# A nanobody against the CapF C-terminal domain-containing protein

The target was a bacterial capsular polysaccharide assembling protein CapF C-terminal domain-containing protein.

Target sequence: MKLTKIKCTQQDQRGSITDIIEQLEFNGATMIYSKAGSIRGNHYHKQSIQHIYVLEGKMISRSKKIDEEMVEVVVGKGDLISHDHYEAHMFEAIEDTTFLVLSAGLRTGRDYEKDTYRLKVPIAQYN

Starting nanobody sequence: DVQLVESGGGLVQPGGSLRLSCAASESISGIRILAWYRQGPGEQRELVAVIELNGEGHYADSVKGRFTISRDNAKNMVYLLMSNLRPEDTAVYYCNRNSLDPWGQGTQVTVSS

Folding the sequences together gives this model.
């Protein structure tokens, strides 16, 4: 996985502006709320790429690329996670967590569901 | 597979403190994430605290400010220091790498007057 800690772009007496993603093409945006302790994912995509921005909370992000070791890290508010093609991923919420998923690759939103390949063995169990 | 054995549970009064221990069968210096979970009577298991390899701890909202997770990589130990205990903290506590790995026997914590 690629982890980017997003920083405020501009700040003044009116508040702040934060640029999360620039010059990237995407065709789907999904807001997800995960209750503390819940698990999502354990799948990969062949054609789609995902960027996940954490709006609130904390979760354990786990990912595994083909022929690489599993990577795990705690992510929270202001963190951007990017997954490549064939990168298996899963999340375990530590707190109630809200995150935005930006998807690229397939033109129609329902086609990304067909591009979801679930693993039988949880990637969390890899050494 | 690493085996994790919980200990240090017991009966404690509300407002009291208790330190749980988790002994690992193998080195934990290569394990990036270790955690404590708990399961109360008739409840689903919940994540309580997480510790990263660098020693940074993260907590469920229900225990923030009262519980402290720590690790001693040299001794292959994970700890949970529980302070200001309340009756709702009564549970079997488990140490694990994640919620999908096999569970140990756990250690019972009972908070009662």
């Amino acid at each position: 996985m690629k982890l980017t800690k997003i920083k405020c772009t501009q700040q003044d007496q009116r508040g702040s502006i934060t640029d999360i993603i620039e010059q990237l093409e995407f065709n789907g945006a999904t807001m997800i709320y995960s209750k503390a302790g819940s698990i999502r994912g354990n799948h990969y995509h062949k054609q789609s790429i995902q960027h996940i921005y954490v709006l609130e909370g904390k979760m354990i992000s786990r990912s595994k690329k083909i022929d690489e070791e599993m990577v795990e890290v705690v992510v929270g508010k202001g963190d951007l996670i990017s997954h490549d093609h064939y990168e298996a991923h899963m999340f375990e919420a530590i707190e109630d967590t809200t995150f935005l998923v930006l998807s690229a690759g397939l033109r129609t939103g329902r086609d990304y569901e067909k591009d979801t390949y679930r693993l039988k063995v949880p990637i969390a169990q890899y050494n | 597979d690493v085996q994790l054995v919980e200990s240090g549970g017991g009966l404690v009064q509300p407002g009291g403190s208790l330190r749980l221990s988790c002994a690992a069968s193998e080195s934990i210096s290569g394990i990036r994430i270790l955690a404590w979970y708990r399961q109360g009577p008739g409840e689903q298991r919940e994540l309580v605290a997480v510790i990263e390899l660098n020693g940074e701890g993260h907590y469920a909202d229900s225990v923030k400010g009262r519980f402290t997770i720590s690790r001693d990589n040299a001794k292959n130990m994970v700890y949970l220091l529980m302070s200001n205990l309340r009756p709702e903290d009564t549970a079997v506590y488990y140490c694990n790498r994640n919620s999908l790995d096999p569970w140990g026997q756990g250690t019972q914590v009972t908070v009662s007057s």

Every structure and binding outcome here was predicted by modelling, not measured.

## CDR3 and CDR1 contacts

Trial 1 introduced L100I into the binder's CDR3 (numbering is sequential along each chain). Predicted affinity rose relative to the starting design. Leu100 had rested against target Ile39 and Pro122, with a backbone hydrogen bond to target Gln125. Ile100 kept the proline contact and packed against the glutamine, but lost the other two interactions, so the contacts did not explain the gain. L100I became the baseline, the best design so far, on which further mutations were made.

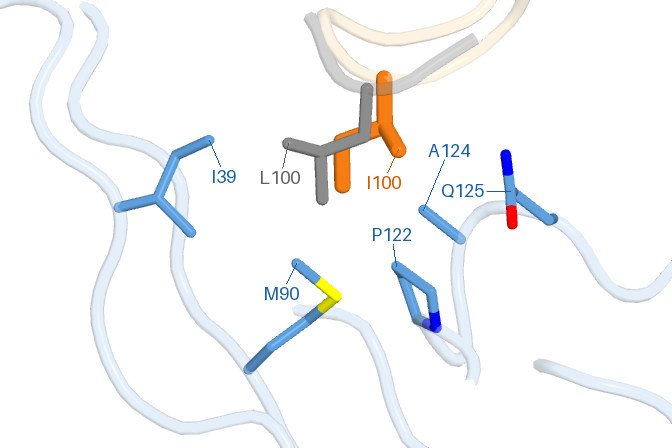
L100I with target Ile39, Pro122 and Gln125, showing the old side chain in gray, the new in orange and the target's residues in blue. Only one of the repeated predictions is pictured each time, with dashes for its possible hydrogen bonds; the text goes by what most predictions agree on, which may be fewer bonds.

Trial 2 made I33P in CDR1, which was predicted to disfavor binding strongly. Binder Ile33 had packed against target Ile60 and Glu72 and hydrogen-bonded to Glu72 through its backbone. The variant could not be placed reliably. Proline restricts the backbone and lacks an amide hydrogen, either of which may have disturbed that arrangement.

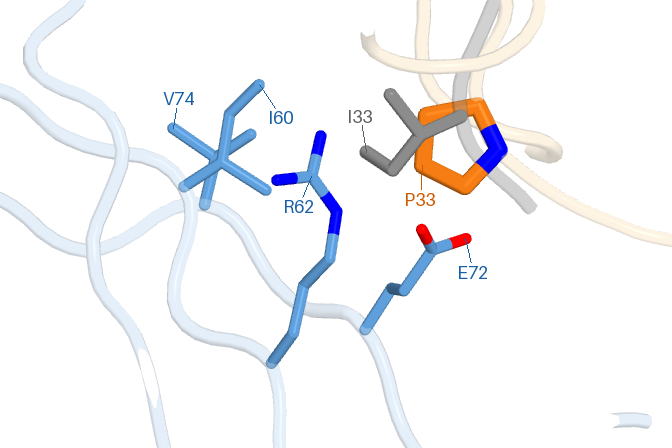
I33P with target Ile60, Arg62, Glu72 and Val74.

Trial 3, N98G in CDR3, gave a binder predicted to be on par with the baseline. Asn98 had touched target Ala124 and hydrogen-bonded to its backbone. Gly98 instead made a backbone hydrogen bond to target Arg62, while binder Ile100 traded target Pro122 and Gln125 for Arg62 and Met70. The exchanges may have roughly cancelled, and the mutation was not kept.

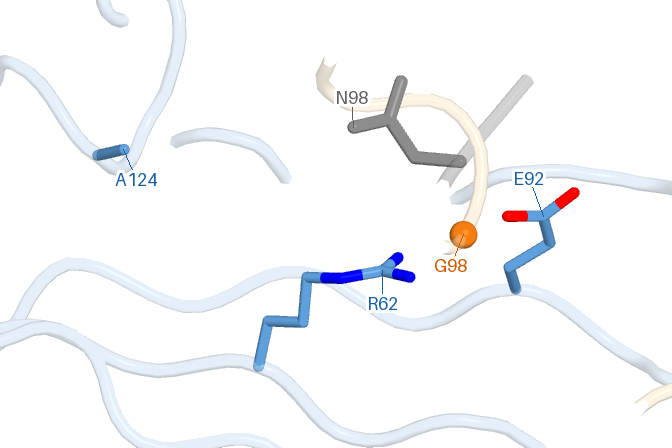
N98G with target Arg62, Glu92 and Ala124.

## CDR2 and the other binding loops

Trial 4 combined H58N+N98L. Bearing these substitutions, the binder was predicted to bind far less strongly. His58 in CDR2 had hydrogen-bonded to target Lys58 and lain against Lys58, Val74 and Ile94. Asparagine offers less packing surface, and leucine cannot replace the side-chain hydrogen bond of binder Asn98. No dependable complex emerged, and either mutation could have been responsible.

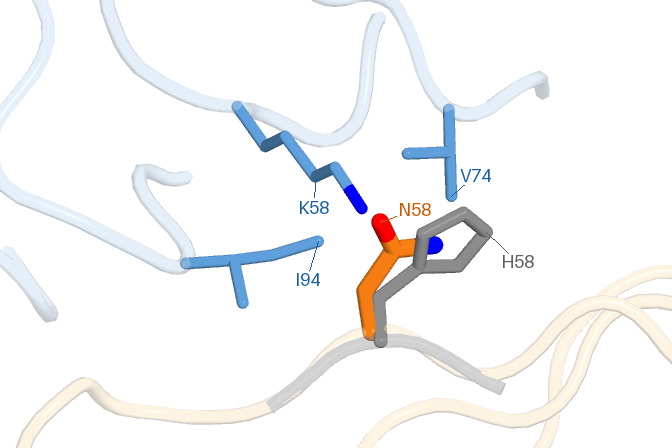
H58N laid onto the earlier design's pose, with target Lys58, Val74 and Ile94.

Trial 5 tested R97Q in CDR3, and its computed binding trailed the baseline by a wide margin. Arg97 had made a backbone hydrogen bond to target Arg62, whereas Gln97 held no lasting contact. Glutamine has the same backbone atoms, so the arginine side chain may have helped shape the loop.

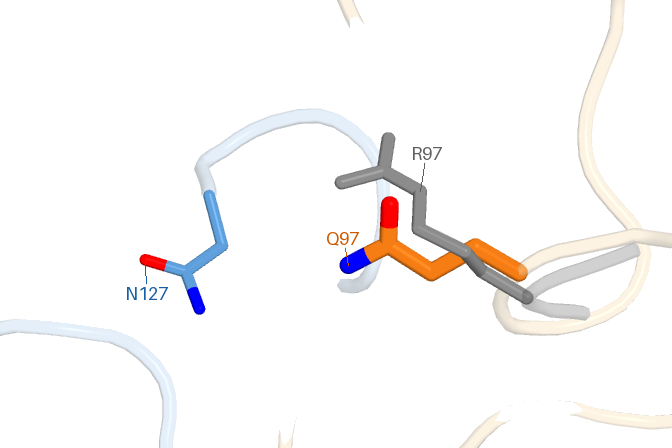
R97Q with target Asn127.

In trial 6, I33E+Y59I, the modelled interaction was greatly weakened. The variant had no reliable placement. Glu33 would have brought a negative charge near target Glu72 and the nonpolar Ile60, a plausible penalty. Binder Tyr59 in CDR2 had only grazed target Ile94 and Glu95, but its replacement may also have contributed.

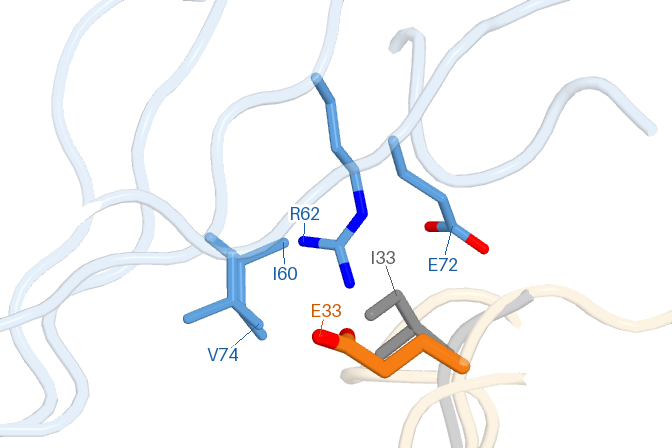
I33E laid onto the earlier design's pose, with target Ile60, Arg62, Glu72 and Val74.

## Around target Glu72 and Glu92

Trial 7 introduced R32N in CDR1, and predicted affinity rose. Both the old and new residues packed against target Glu72. Despite their opposite charges, binder Arg32 and that glutamate had formed no salt bridge, so there was none to lose. The shorter, neutral side chain may have fitted more easily, though the contacts did not show why. The baseline became R32N+L100I.

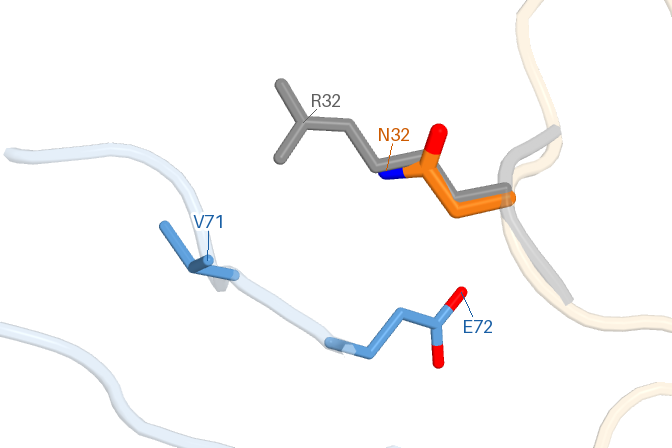
R32N with target Val71 and Glu72.

Trial 8 placed S99I in CDR3, which heavily disfavored binding in the model. Ser99 had hydrogen-bonded to target Glu92, and the variant found no convincing position on the target. Isoleucine lacks a hydroxyl and branches close to the backbone, so it may have removed a polar contact while fitting poorly.

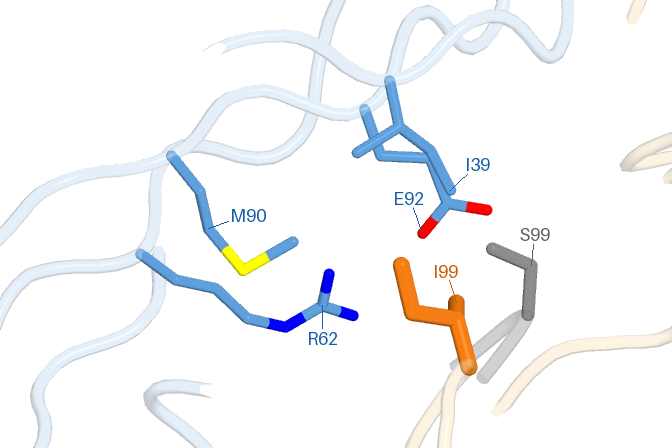
S99I with target Ile39, Arg62, Met90 and Glu92.

Trial 9, I33L+Y59E, was predicted to bind much more loosely than the baseline. Leu33 still lay against target Ile60 and Glu72, but the backbone hydrogen bond to Glu72 disappeared, as did that between binder Arg97 and target Arg62. Binder Glu59 brushed target Glu95, adding negative charge where binder Asp61 already sat close. Lost hydrogen bonds and repulsion were both plausible causes, and the pair could not separate them.

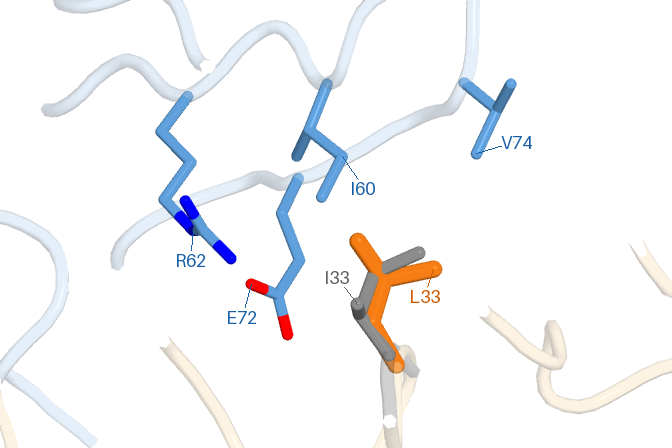
I33L with target Ile60, Arg62, Glu72 and Val74.

Bearing I33V+D101E in trial 10, the binder was expected to bind far less strongly. Valine shortened the side chain facing target Ile60 and Glu72, while glutamate lengthened a CDR3 residue that had hydrogen-bonded to target Gln125. Each differed by just one carbon, yet together they left no trustworthy complex from which to assign the loss.

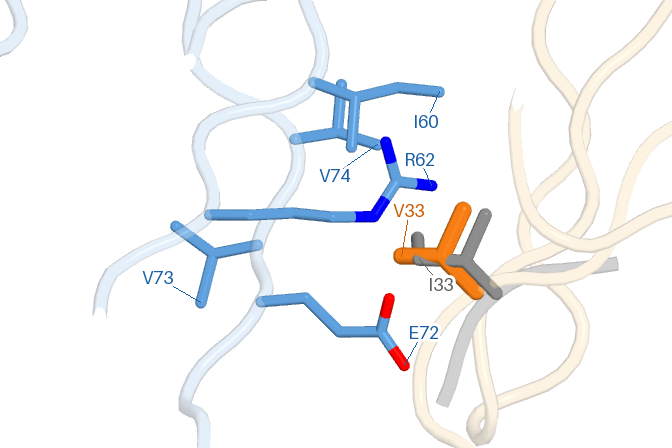
I33V with target Ile60, Glu72, Val73 and Val74.

Trial 11 paired S99Y+I100A in CDR3, and its predicted binding surpassed the baseline. Tyr99 replaced serine's hydrogen bond with packing across target Ile39, Met90 and Glu92. Binder Ile100, which in this baseline touched target Ile39, gave way to an alanine that kept only the Pro122 and Gln125 contacts and regained the backbone hydrogen bond to Gln125.

A flat aromatic ring may have covered this partly nonpolar patch as isoleucine at 99 could not, with a smaller neighbor making room, but neither mutation was tested alone. Binder Ile33 lost its contact with target Ile60, and binder Arg97 its bond to target Arg62. The baseline now differed from the start by R32N+S99Y+L100A.

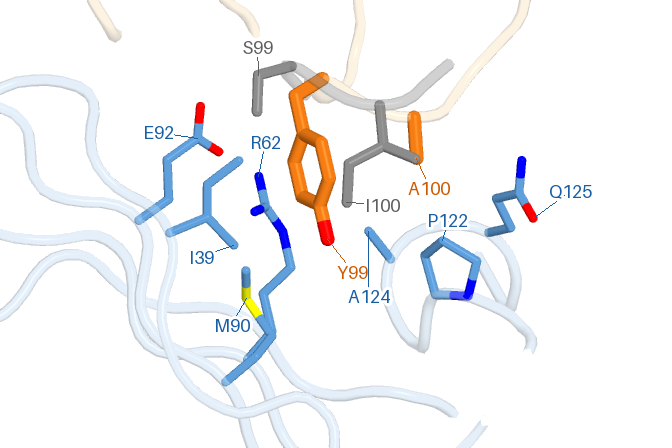
S99Y+I100A with target Ile39, Met90, Glu92, Pro122 and Gln125.

## CDR1 and the edge of CDR2

In trial 12, N32K, the computed interaction was sharply weakened. Lys32 only skimmed target Glu72, against which Asn32 had packed. Binder Ile33 gained contacts with target Ile60 and Val73 but lost its backbone hydrogen bond to Glu72. Asparagine had now outperformed both lysine and arginine, suggesting that a long, positive side chain suited this position poorly despite the nearby acid.

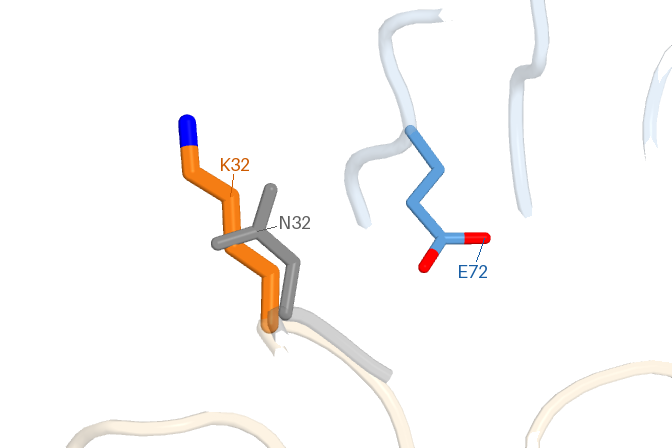
N32K with target Glu72.

For I33G+Y59L in trial 13, predicted affinity fell steeply. Glycine removed the side chain that had leaned on target Glu72 and probably loosened CDR1, while leucine replaced the ring near target Ile94 and Glu95. The variant's placement was uncertain, and so was each mutation's share of the loss.

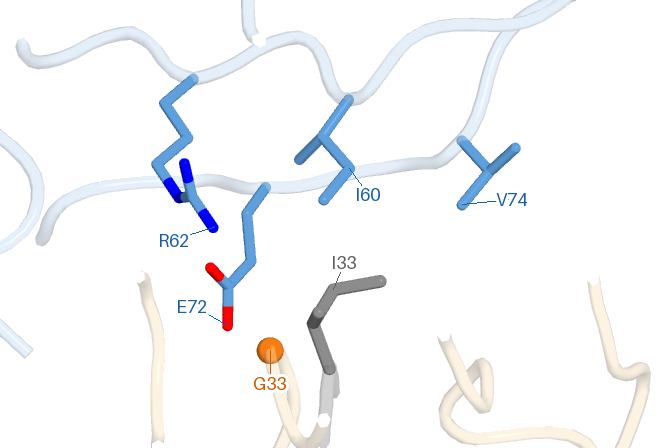
I33G laid onto the earlier design's pose, with target Ile60, Arg62, Glu72 and Val74.

Trial 14 made Y59N alone, which was predicted to disfavor binding. Like tyrosine, Asn59 made only glancing contact with target Ile94 and Glu95. Binder Asp61 newly packed against target Glu95 and hydrogen-bonded to the backbone of target Asp96. Crowding these acids may have been costly, or the ring may have supported CDR2; the contacts did not settle it.

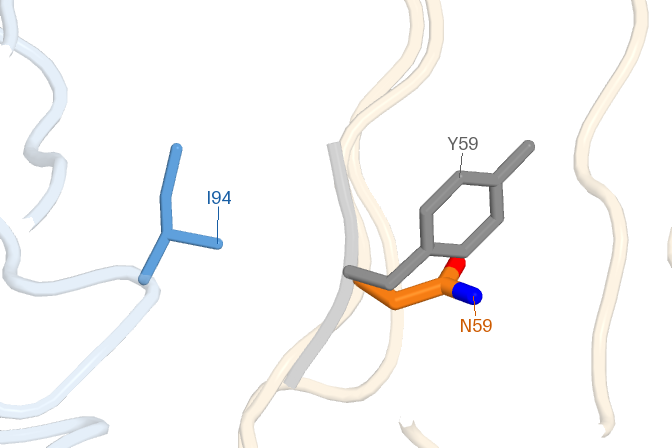
Y59N with target Ile94.

Trial 15, I33K, gave a binder predicted to be far looser than the baseline. Lysine might have paired with target Glu72, but no well-defined complex formed. Together with the proline result, this suggested that isoleucine's branched, nonpolar shape helped position the backbone for its hydrogen bond.

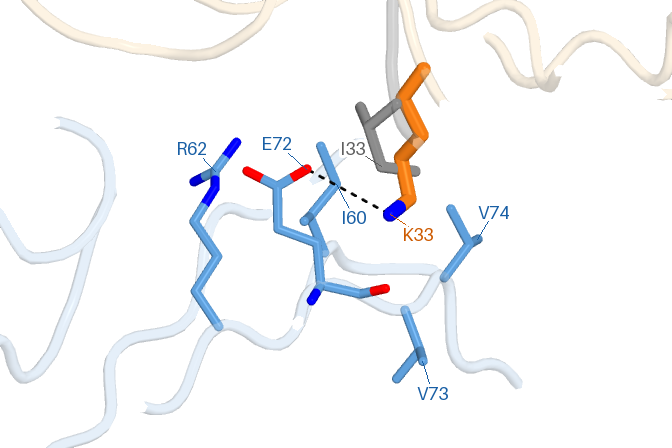
I33K with target Ile60, Arg62, Glu72 and Val73.

## CDR3 and the target's C-terminal segment

Bearing R97T+Y99K in trial 16, the binder was modelled as binding much less strongly. Thr97 lost arginine's light contacts with target Arg62 and Asn127. Lys99 left the patch that tyrosine had covered and merely grazed target Ala124. Binder Asn98 and Ala100 also lost their hydrogen bonds to target Ala124 and Gln125, so the pair's effect extended along the loop.

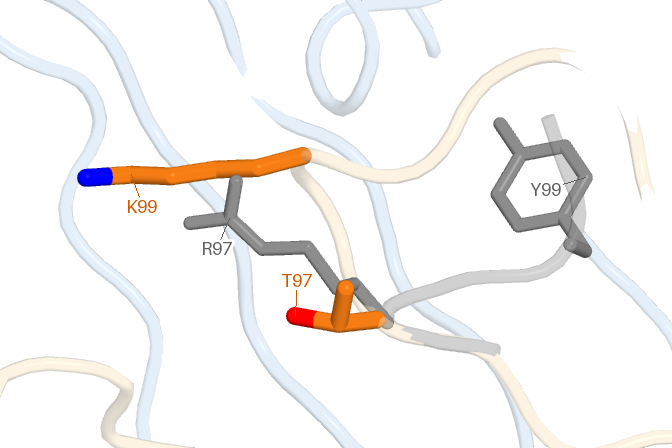
R97T+Y99K with the old binder laid onto the new pose and no target residue close enough to draw.

Trial 17 tested R97N, whose predicted binding trailed far behind the baseline. Asn97 made no persistent contact, and binder Asn98 lost its hydrogen bond to target Ala124. Binder Tyr99 came away from target Met90, and binder Ala100 from target Pro122. As with R97Q, the likeliest reading was that arginine organized CDR3, even where it scarcely met the target.

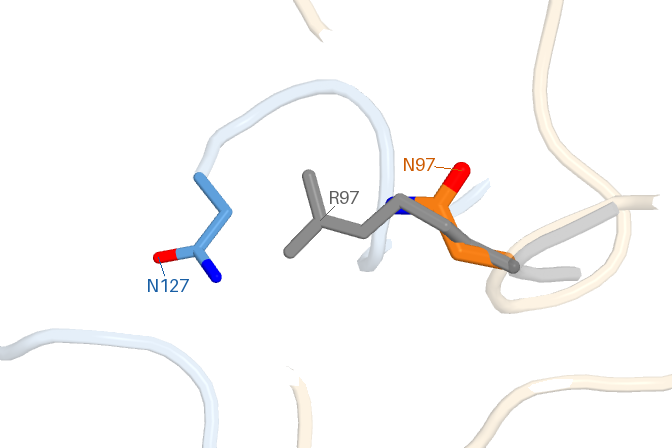
R97N with target Asn127.

## The interface as a whole

The best design came from trial 11. It carried R32N+S99Y+L100A, had a confidently modelled interface and was predicted to bind far better than the start.

Final sequence: DVQLVESGGGLVQPGGSLRLSCAASESISGINILAWYRQGPGEQRELVAVIELNGEGHYADSVKGRFTISRDNAKNMVYLLMSNLRPEDTAVYYCNRNYADPWGQGTQVTVSS

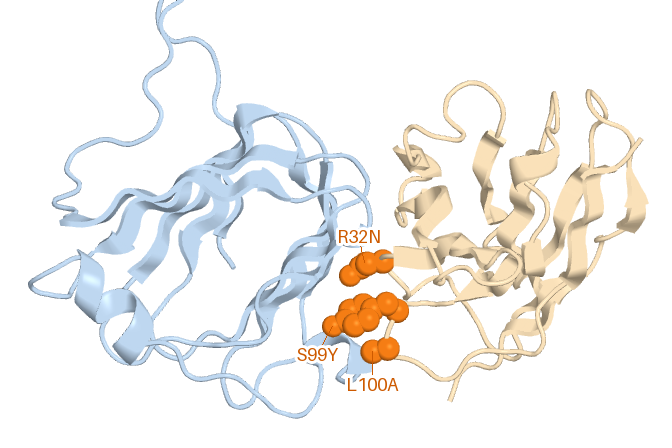
The final complex, with the target in pale blue, the binder in pale orange and side chains that differ from the start as orange spheres.

In CDR3, the predictions favored aromatic Tyr99 over target Ile39, Met90 and Glu92, paired with small Ala100 against target Pro122 and Gln125. They also favored keeping Arg97, probably as loop support. Binder Asn98 bonded to target Ala124, although glycine did about as well in an earlier baseline. In CDR1, they favored compact, neutral Asn32 and nonpolar Ile33, with its backbone bond to target Glu72.

Binder Leu47, Val50, Glu52 and His58 covered the nonpolar patch of target Ile60, Val74 and Ile94. Binder Tyr37 and His58 hydrogen-bonded to target Glu92 and Lys58, respectively, and binder Lys64 formed a salt bridge with target Glu95. None of these binder residues was mutated alone, so their preferences remained open.

The predictions argued against long, positive side chains at binder position 32, proline or lysine at 33, asparagine for Tyr59, shorter polar residues for Arg97 and isoleucine at 99. Every variant that replaced Ile33, alone or in a pair, fared far worse, and placing lysine near a target glutamate never improved predicted binding.